Designing a minibinder against a DUF3127 domain-containing protein from Bacteroidota

The chemical problem here is a mixed surface. The target, a DUF3127 domain-containing protein, offers aromatic residues to cover, but they sit among lysines, arginines and a few acids. A binder needs greasy side chains for the first group and well-placed polar or charged ones for the second. Everything below, structures and outcomes alike, comes from computation; no assay has tested any of it.

Target sequence: MSYELTGKLLEKFDTIQRSETFKVREFVVEKSDDINGKTITNYIKFQCVQDRTNIVDRVNKGDEIKVYFNIKGTKWDKDGRTSYFSNLDAWRIEQILQAGKEASSDDDHLEPLDTFTSSSQDAIDDLPF

Starting minibinder, 93 residues: SNKYKGKNVFVAVEIFLEPSKDPNKITVLLRLTLYDMEDEGMDVTAPGKVKDIPKSKLDKGTDELVDEAVKDFLKKLGVDIKEVPIYAYYVNQ

Folding the sequences together gives this model.
Amino acid sequence: MSYELTGKLLEKFDTIQRSETFKVREFVVEKSDDINGKTITNYIKFQCVQDRTNIVDRVNKGDEIKVYFNIKGTKWDKDGRTSYFSNLDAWRIEQILQAGKEASSDDDHLEPLDTFTSSSQDAIDDLPF
Amino acid sequence: SNKYKGKNVFVAVEIFLEPSKDPNKITVLLRLTLYDMEDEGMDVTAPGKVKDIPKSKLDKGTDELVDEAVKDFLKKLGVDIKEVPIYAYYVNQ
Repeated sequence: MSYELTGKLLEKFDTIQRSETFKVREFVVEKSDDINGKTITNYIKFQCVQDRTNIVDRVNKGDEIKVYFNIKGTKWDKDGRTSYFSNLDAWRIEQILQAGKEASSDDDHLEPLDTFTSSSQDAIDDLPF
Repeated sequence: SNKYKGKNVFVAVEIFLEPSKDPNKITVLLRLTLYDMEDEGMDVTAPGKVKDIPKSKLDKGTDELVDEAVKDFLKKLGVDIKEVPIYAYYVNQ
């Protein structure tokens, strides 16, 4: 089962050669949501591997994008201690076209951009751990 | 039957190294993922593997753990180990 997330492309890092035959690339999406009149911002790091590293080439920093990804996570148990490791593996990126930038009609262009929240705008200065 | 035969799929093995309680050993942790490059969204991750390996045998012991983990993973998936490329790499070195 795959997942989707929409946000602004904040960082595109260079492809890293992990071995002679394996490459990995990371990128970061800035996801801002308005919740009860307050803007909450999260920074979501994605990884893509091998030929999937090319999905970032066609988008630029600042673009609104939709990321299609898998969630992978592992639990290790050793000597009464447990560790967890999770990451988001991207396999497809789509650019979301905004009003006034109509190179193509890839979304429901009679509607606002599809978002995961429907709310107003406030900023949250101070987020706890 | 092997649904992956002739398909663009591979297994990646992530290798993590951590200090062991025994100063003469290293804790080796593995995460295995089968990547389906034709049916994206159908990637599969194995349960984690962990083992303390003597520092004097770290390279050989890690290779053996990787081979064992891959064999177990592909057997569980019903996949012939000879038909799938395997890539292993260190994450936290």

In the starting model, binder F10 and A12 pack on the target's F22, while F16 covers W76 and F85. Binder L29 also packs on W76. Around them, binder E14 pairs with the target's K72, D43 with R52, and D52 with K78. Binder Y35 packs on V49 and hydrogen-bonds to K72 and D89. This design is the first "current lead", and each mutant is compared with the lead at that point.

1. The first mutation is P47A, in the binder's third strand. P47 has no steady contact with the target, so this asks whether a proline beside the interface matters. The mutant is a poorer predicted binder, and the lead stays. A47 only grazes the target's T74, while binder F16 loses F85 and the backbone of K49 loses its hydrogen bond to W76. Perhaps the more flexible alanine holds this stretch less firmly.

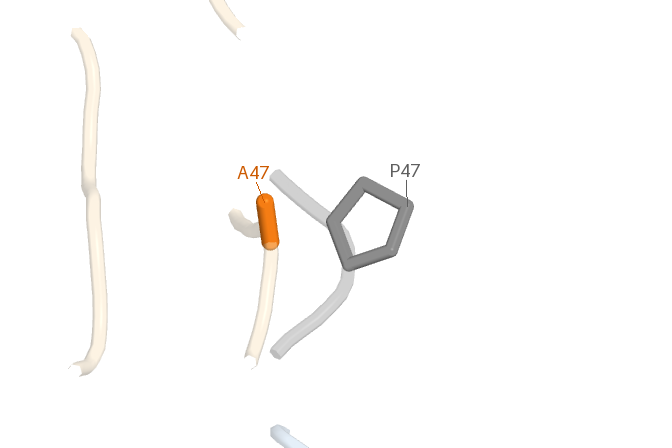
Close-up of P47A, old side chain gray and new one orange; no target residue (blue) is close enough to be drawn. Here and below, any dashes link polar atoms that lie close in one sampled model; the text goes by what most predictions agree on, which may be fewer bonds.

2. Two mutations come together: L29P in strand 2 and G48N in a loop. L29 packs on the target's W76; G48 just brushes T74, K75 and W76. This mutant, too, is a poorer predicted binder, so the lead is unchanged. N48 packs on all three neighbors and hydrogen-bonds to the backbone of K75, and P29 still packs on W76. Yet binder R31 loses F85, and D52 loses its salt bridge with K78. A proline within a strand may disturb it, but the pair can't be separated.

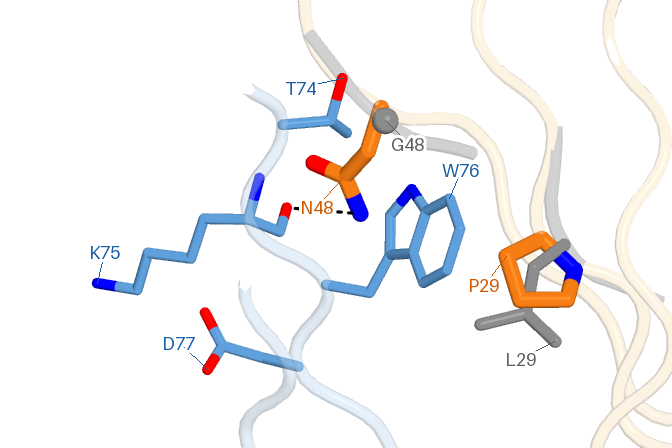
Close-up of L29P and G48N with the target's T74, K75, W76 and D77.

3. N92P changes a loop residue near the binder's C-terminus, where N92 has no steady target contact. The result is a better predicted binder, and N92P is carried forward in the new lead. P92 now packs on the target's R18, and binder E40 gains a salt bridge with R52. The likely local benefit is a nonpolar ring resting against the long arginine side chain.

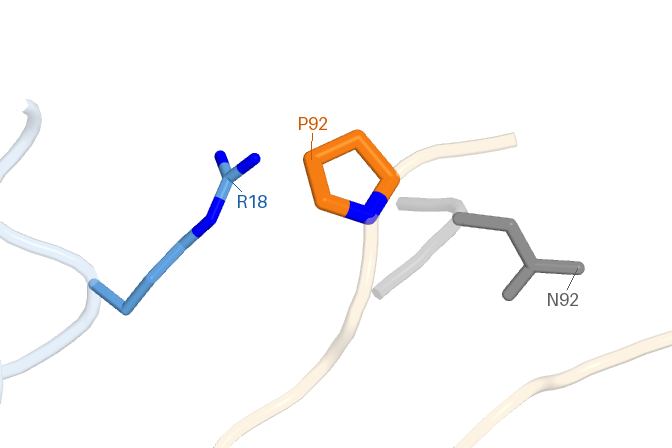
Close-up of N92P with the target's R18.

4. L32N swaps a greasy strand 2 residue for a polar one. L32 has no steady contact with the target. The mutant is a better predicted binder and becomes the current lead, now carrying N92P and L32N. N32 doesn't touch the target either; the one gain is binder V50 packing on W76. The contacts don't show how a change at 32 would bring that about, so the cause stays open.

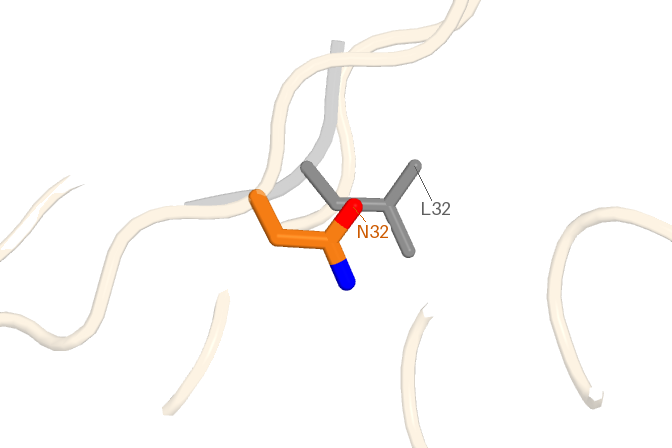
Close-up of L32N; no target residue is close enough to be drawn.

5. D36A and D59E are tried together. D36, at the end of strand 2, gives the target's R52 a backbone hydrogen bond; D59, in the helix, has no steady contact. The double mutant is a much poorer predicted binder, and the lead stays. A36 keeps the backbone hydrogen bond, but binder E40 loses both its packing and its salt bridge with R52. New contacts from binder E18 to R81 and K21 to D79 don't make up for it. Neither mutation can be blamed alone.

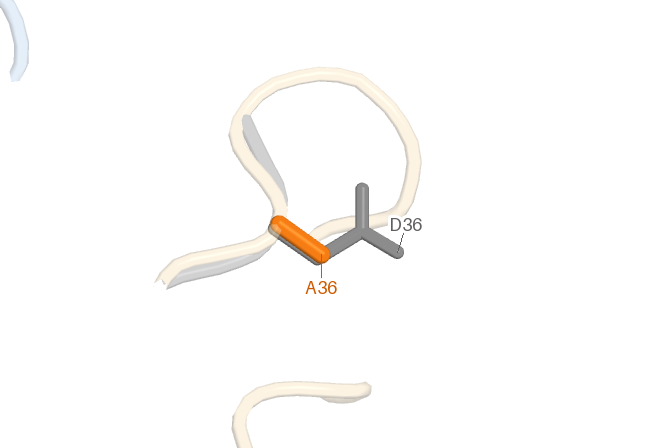
Close-up of D36A, with the old binder laid onto the new pose; no target residue is close enough to be drawn.

6. D36A returns, this time with E40P. In the current lead, loop residue E40 packs on the target's R52 and W91, forms a salt bridge with R52, and makes a backbone hydrogen bond to N70. Again the prediction is a much poorer binder, and nothing is carried forward. P40 keeps the packing and the backbone bond but not the salt bridge. Elsewhere, binder F16 loses W76 and R31 loses F85. Losing a charge partner for R52 may contribute, though the two mutations remain entangled.

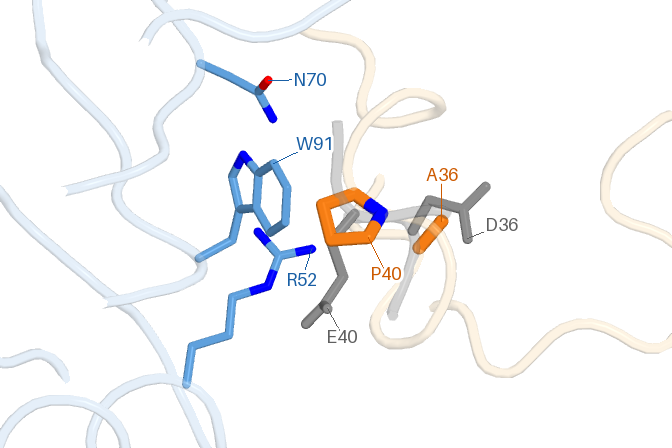
Close-up of D36A and E40P with the target's R52, N70 and W91.

7. A46V and D67K fall at quieter places. A46, in strand 3, barely reaches the target's T74, and D67, in the helix, has no steady contact. As a predicted binder this mutant is neither better nor poorer, so the lead holds. Neither new residue makes a steady contact, which fits the small effect: bulk at 46 and a reversed charge at 67 both appear to be tolerated, at least together.

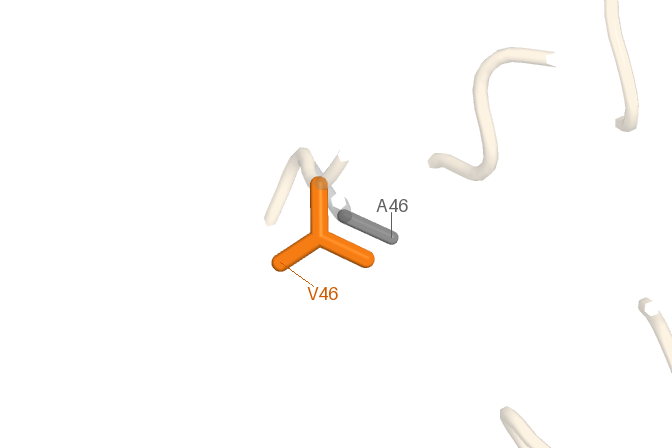
Close-up of A46V; no target residue is close enough to be drawn.

8. Now E40P is made alone, replacing the glutamate that packs on R52 and W91 and pairs with R52. By itself it gives a poorer predicted binder, and E40 stays in the lead. P40 still packs on W91 and keeps its backbone hydrogen bond to N70, but it no longer touches R52. That lost packing is a plausible part of the cost.

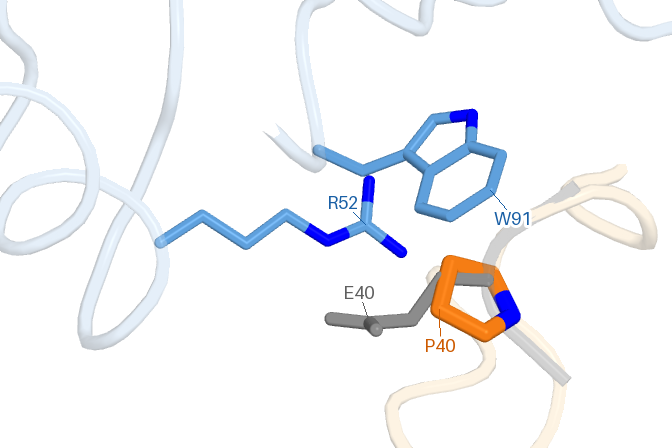
Close-up of E40P with the target's R52 and W91.

9. G48R puts a long, positive side chain where glycine only skims the target's T74, K75 and W76. The mutant is a much poorer predicted binder, and the lead doesn't move. R48 does pack on W76, but binder L30 loses its backbone hydrogen bond to that same residue, and F16 and R31 both lose F85. The likeliest reading is that so large a side chain pushes its neighbors out of place.

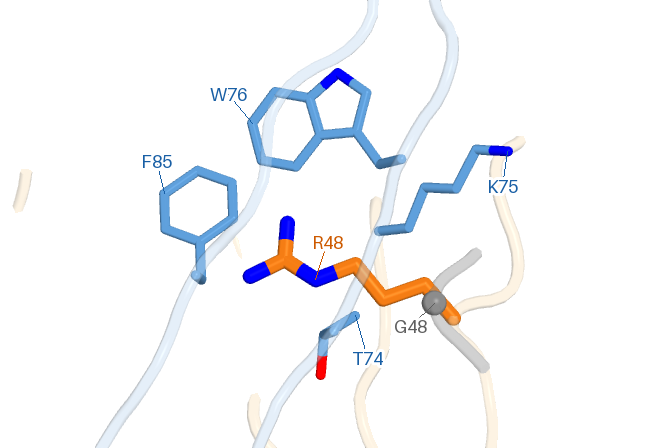
Close-up of G48R with the target's T74, K75, W76 and F85.

10. E40M keeps a long side chain at position 40 but removes the charge that pairs with the target's R52. Predicted binding is essentially level with the lead, which is kept. M40 still packs on R52 and W91, and the backbone hydrogen bond to N70 survives; only the salt bridge goes. Packing on R52 may therefore count for more here than the charge pair.

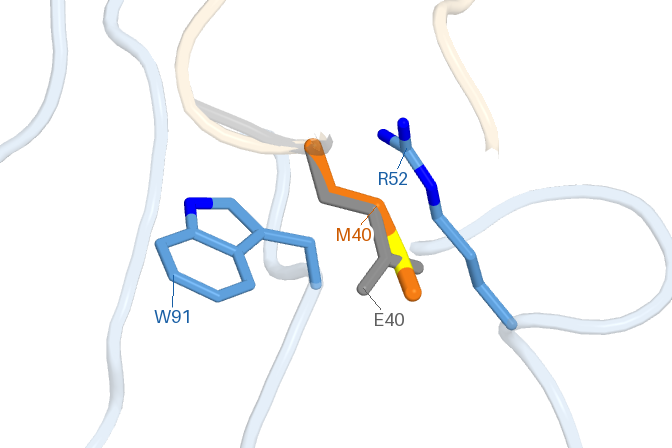
Close-up of E40M with the target's R52 and W91.

11. E40P is tried once more, now with I26V in strand 2. I26 has no steady target contact, and E40 has the R52, W91 and N70 contacts already described. This pair makes a better predicted binder, and both mutations join N92P and L32N in the current lead. P40 packs on W91 and keeps the backbone bond to N70, while binder D52 trades packing on K78 for a salt bridge with R81. Since E40P alone is poorer, I26V seems to matter, but it is never tested by itself and the contacts don't say how it helps.

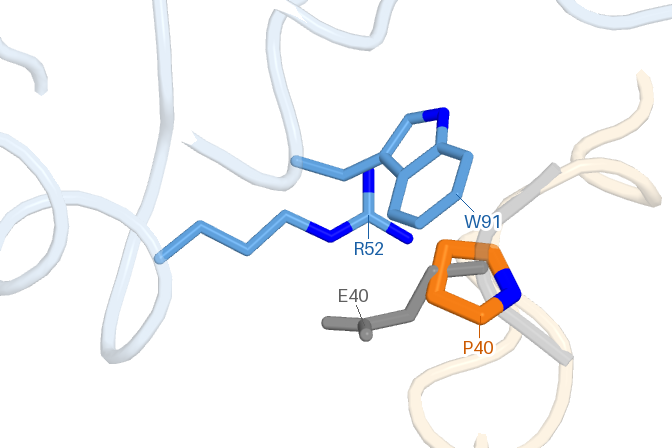
Close-up of E40P with the target's R52 and W91.

12. V50A trims a loop side chain that packs on the target's W76 and K78. It is a much poorer predicted binder, so V50 stays. A50 hardly reaches W76 and loses K78, and binder T33 loses its contacts with K72. Alanine probably leaves too little nonpolar surface against the tryptophan.

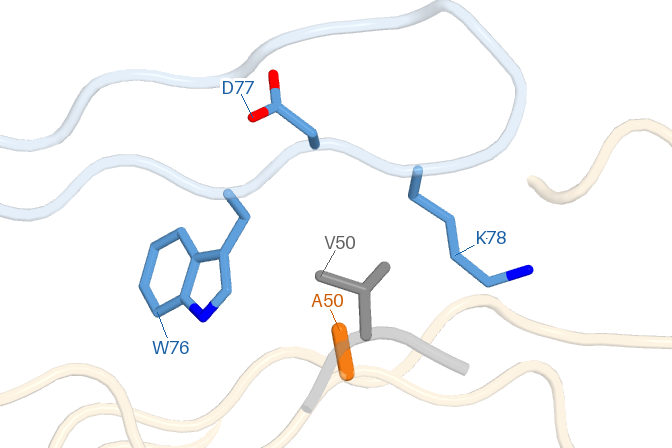
Close-up of V50A with the target's W76, D77 and K78.

13. V50T keeps a similar size but adds a hydroxyl, and A88M comes with it in strand 5, where A88 only brushes the target's S19. Predicted binding is again much poorer, with the lead unchanged. T50 packs on K78 but not W76, and M88 gains nothing steady. A more polar side chain suits the tryptophan less well, which may be part of the story, though A88M could also contribute.

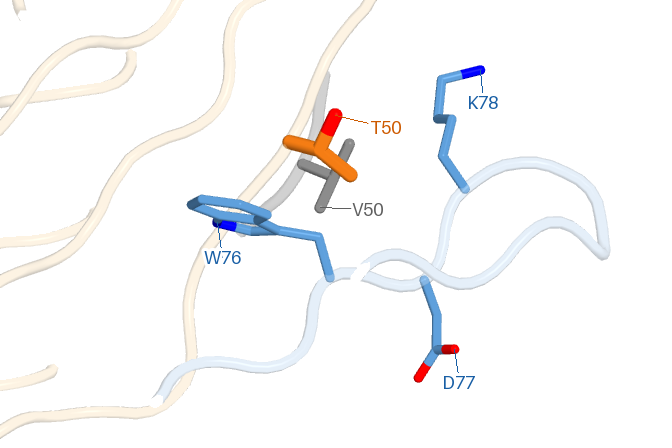
Close-up of V50T with the target's W76, D77 and K78.

14. D36V tests position 36 alone, where the aspartate's listed contact is its backbone hydrogen bond to the target's R52. The mutant is a much poorer predicted binder, and D36 is kept. V36 makes the same backbone bond, so that can't be the difference. Binder R31 loses F85 and T33 loses K72. Removing a negative charge near R52 may hurt, but the contacts don't settle it.

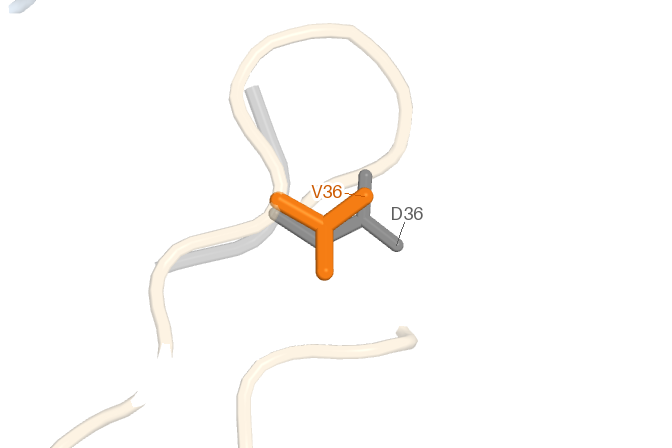
Close-up of D36V; no target residue is close enough to be drawn.

15. Y35V replaces a strand 2 tyrosine that packs on the target's V49 and hydrogen-bonds to K72 and D89. This is a much poorer predicted binder, and the tyrosine remains. V35 merely grazes R52, and all three of the old contacts vanish. Valine has neither the ring nor the hydroxyl, so it probably can't do either of tyrosine's jobs.

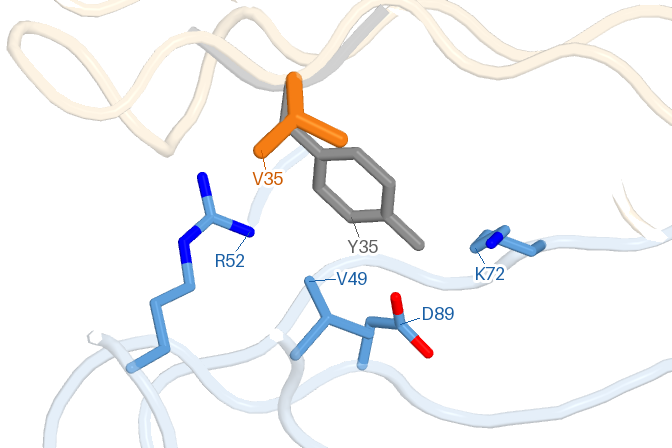
Close-up of Y35V with the target's V49, K72, D89 and R52.

16. G41D adds an acidic side chain to a loop where G41 lies close to the target's M1, S2, N70 and W91. It is a poorer predicted binder, and the lead keeps its glycine. D41 gains a hydrogen bond to S2, but binder E18 loses S83 and P47 loses T74. The added bulk may shift the loop at more cost than the new bond repays.

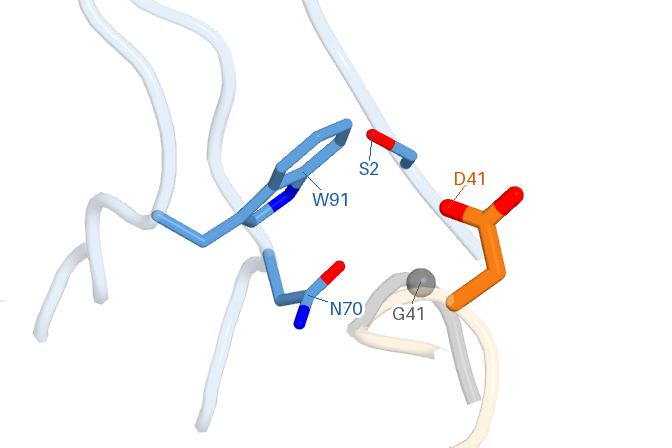
Close-up of G41D with the target's S2, N70 and W91.

The best design overall is therefore the mutant from paragraph 11, carrying N92P, L32N, I26V and E40P. It is a much better predicted binder than the starting design.

Final sequence: SNKYKGKNVFVAVEIFLEPSKDPNKVTVLLRNTLYDMEDPGMDVTAPGKVKDIPKSKLDKGTDELVDEAVKDFLKKLGVDIKEVPIYAYYVPQ

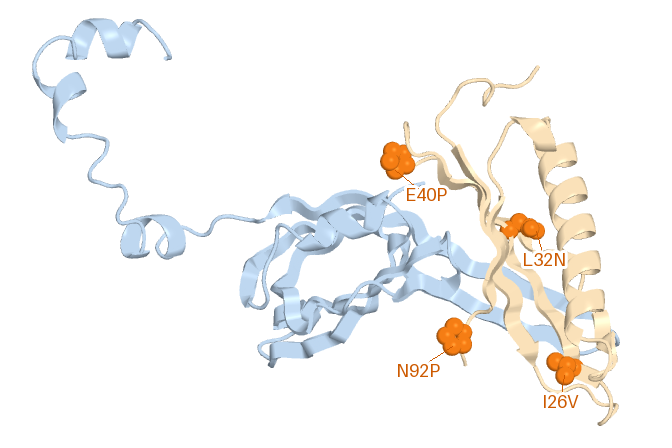
The whole final complex, target pale blue and binder pale orange, with side chains that differ from the start as orange spheres.

What does this target want? The predictions favor nonpolar side chains over its aromatic patches: F10 and A12 on F22, and F16, L29 and V50 around W76. Position 50 looks demanding, since alanine does badly and threonine does too, though the latter came with A88M. Position 35 favors tyrosine, which can pack on V49 and also hydrogen-bond to K72 and D89.

The basic residues call for acids: in the final model E14 pairs with K72, D43 with R52, and D52 with R81. D36 is best left as aspartate, even though its side chain shows no direct contact that explains why. Position 40 depends on context: methionine matches glutamate, while proline is favored only alongside I26V. At the edge, P92 suits R18.

The predictions also advise against filling the glycine positions: arginine at 48 and aspartate at 41 both make new contacts and still lose ground, and asparagine at 48 does no better in its pairing with L29P. Keeping P47 is favored as well. The broader lesson is to judge a mutation by what the whole interface keeps, not just by the contact it adds.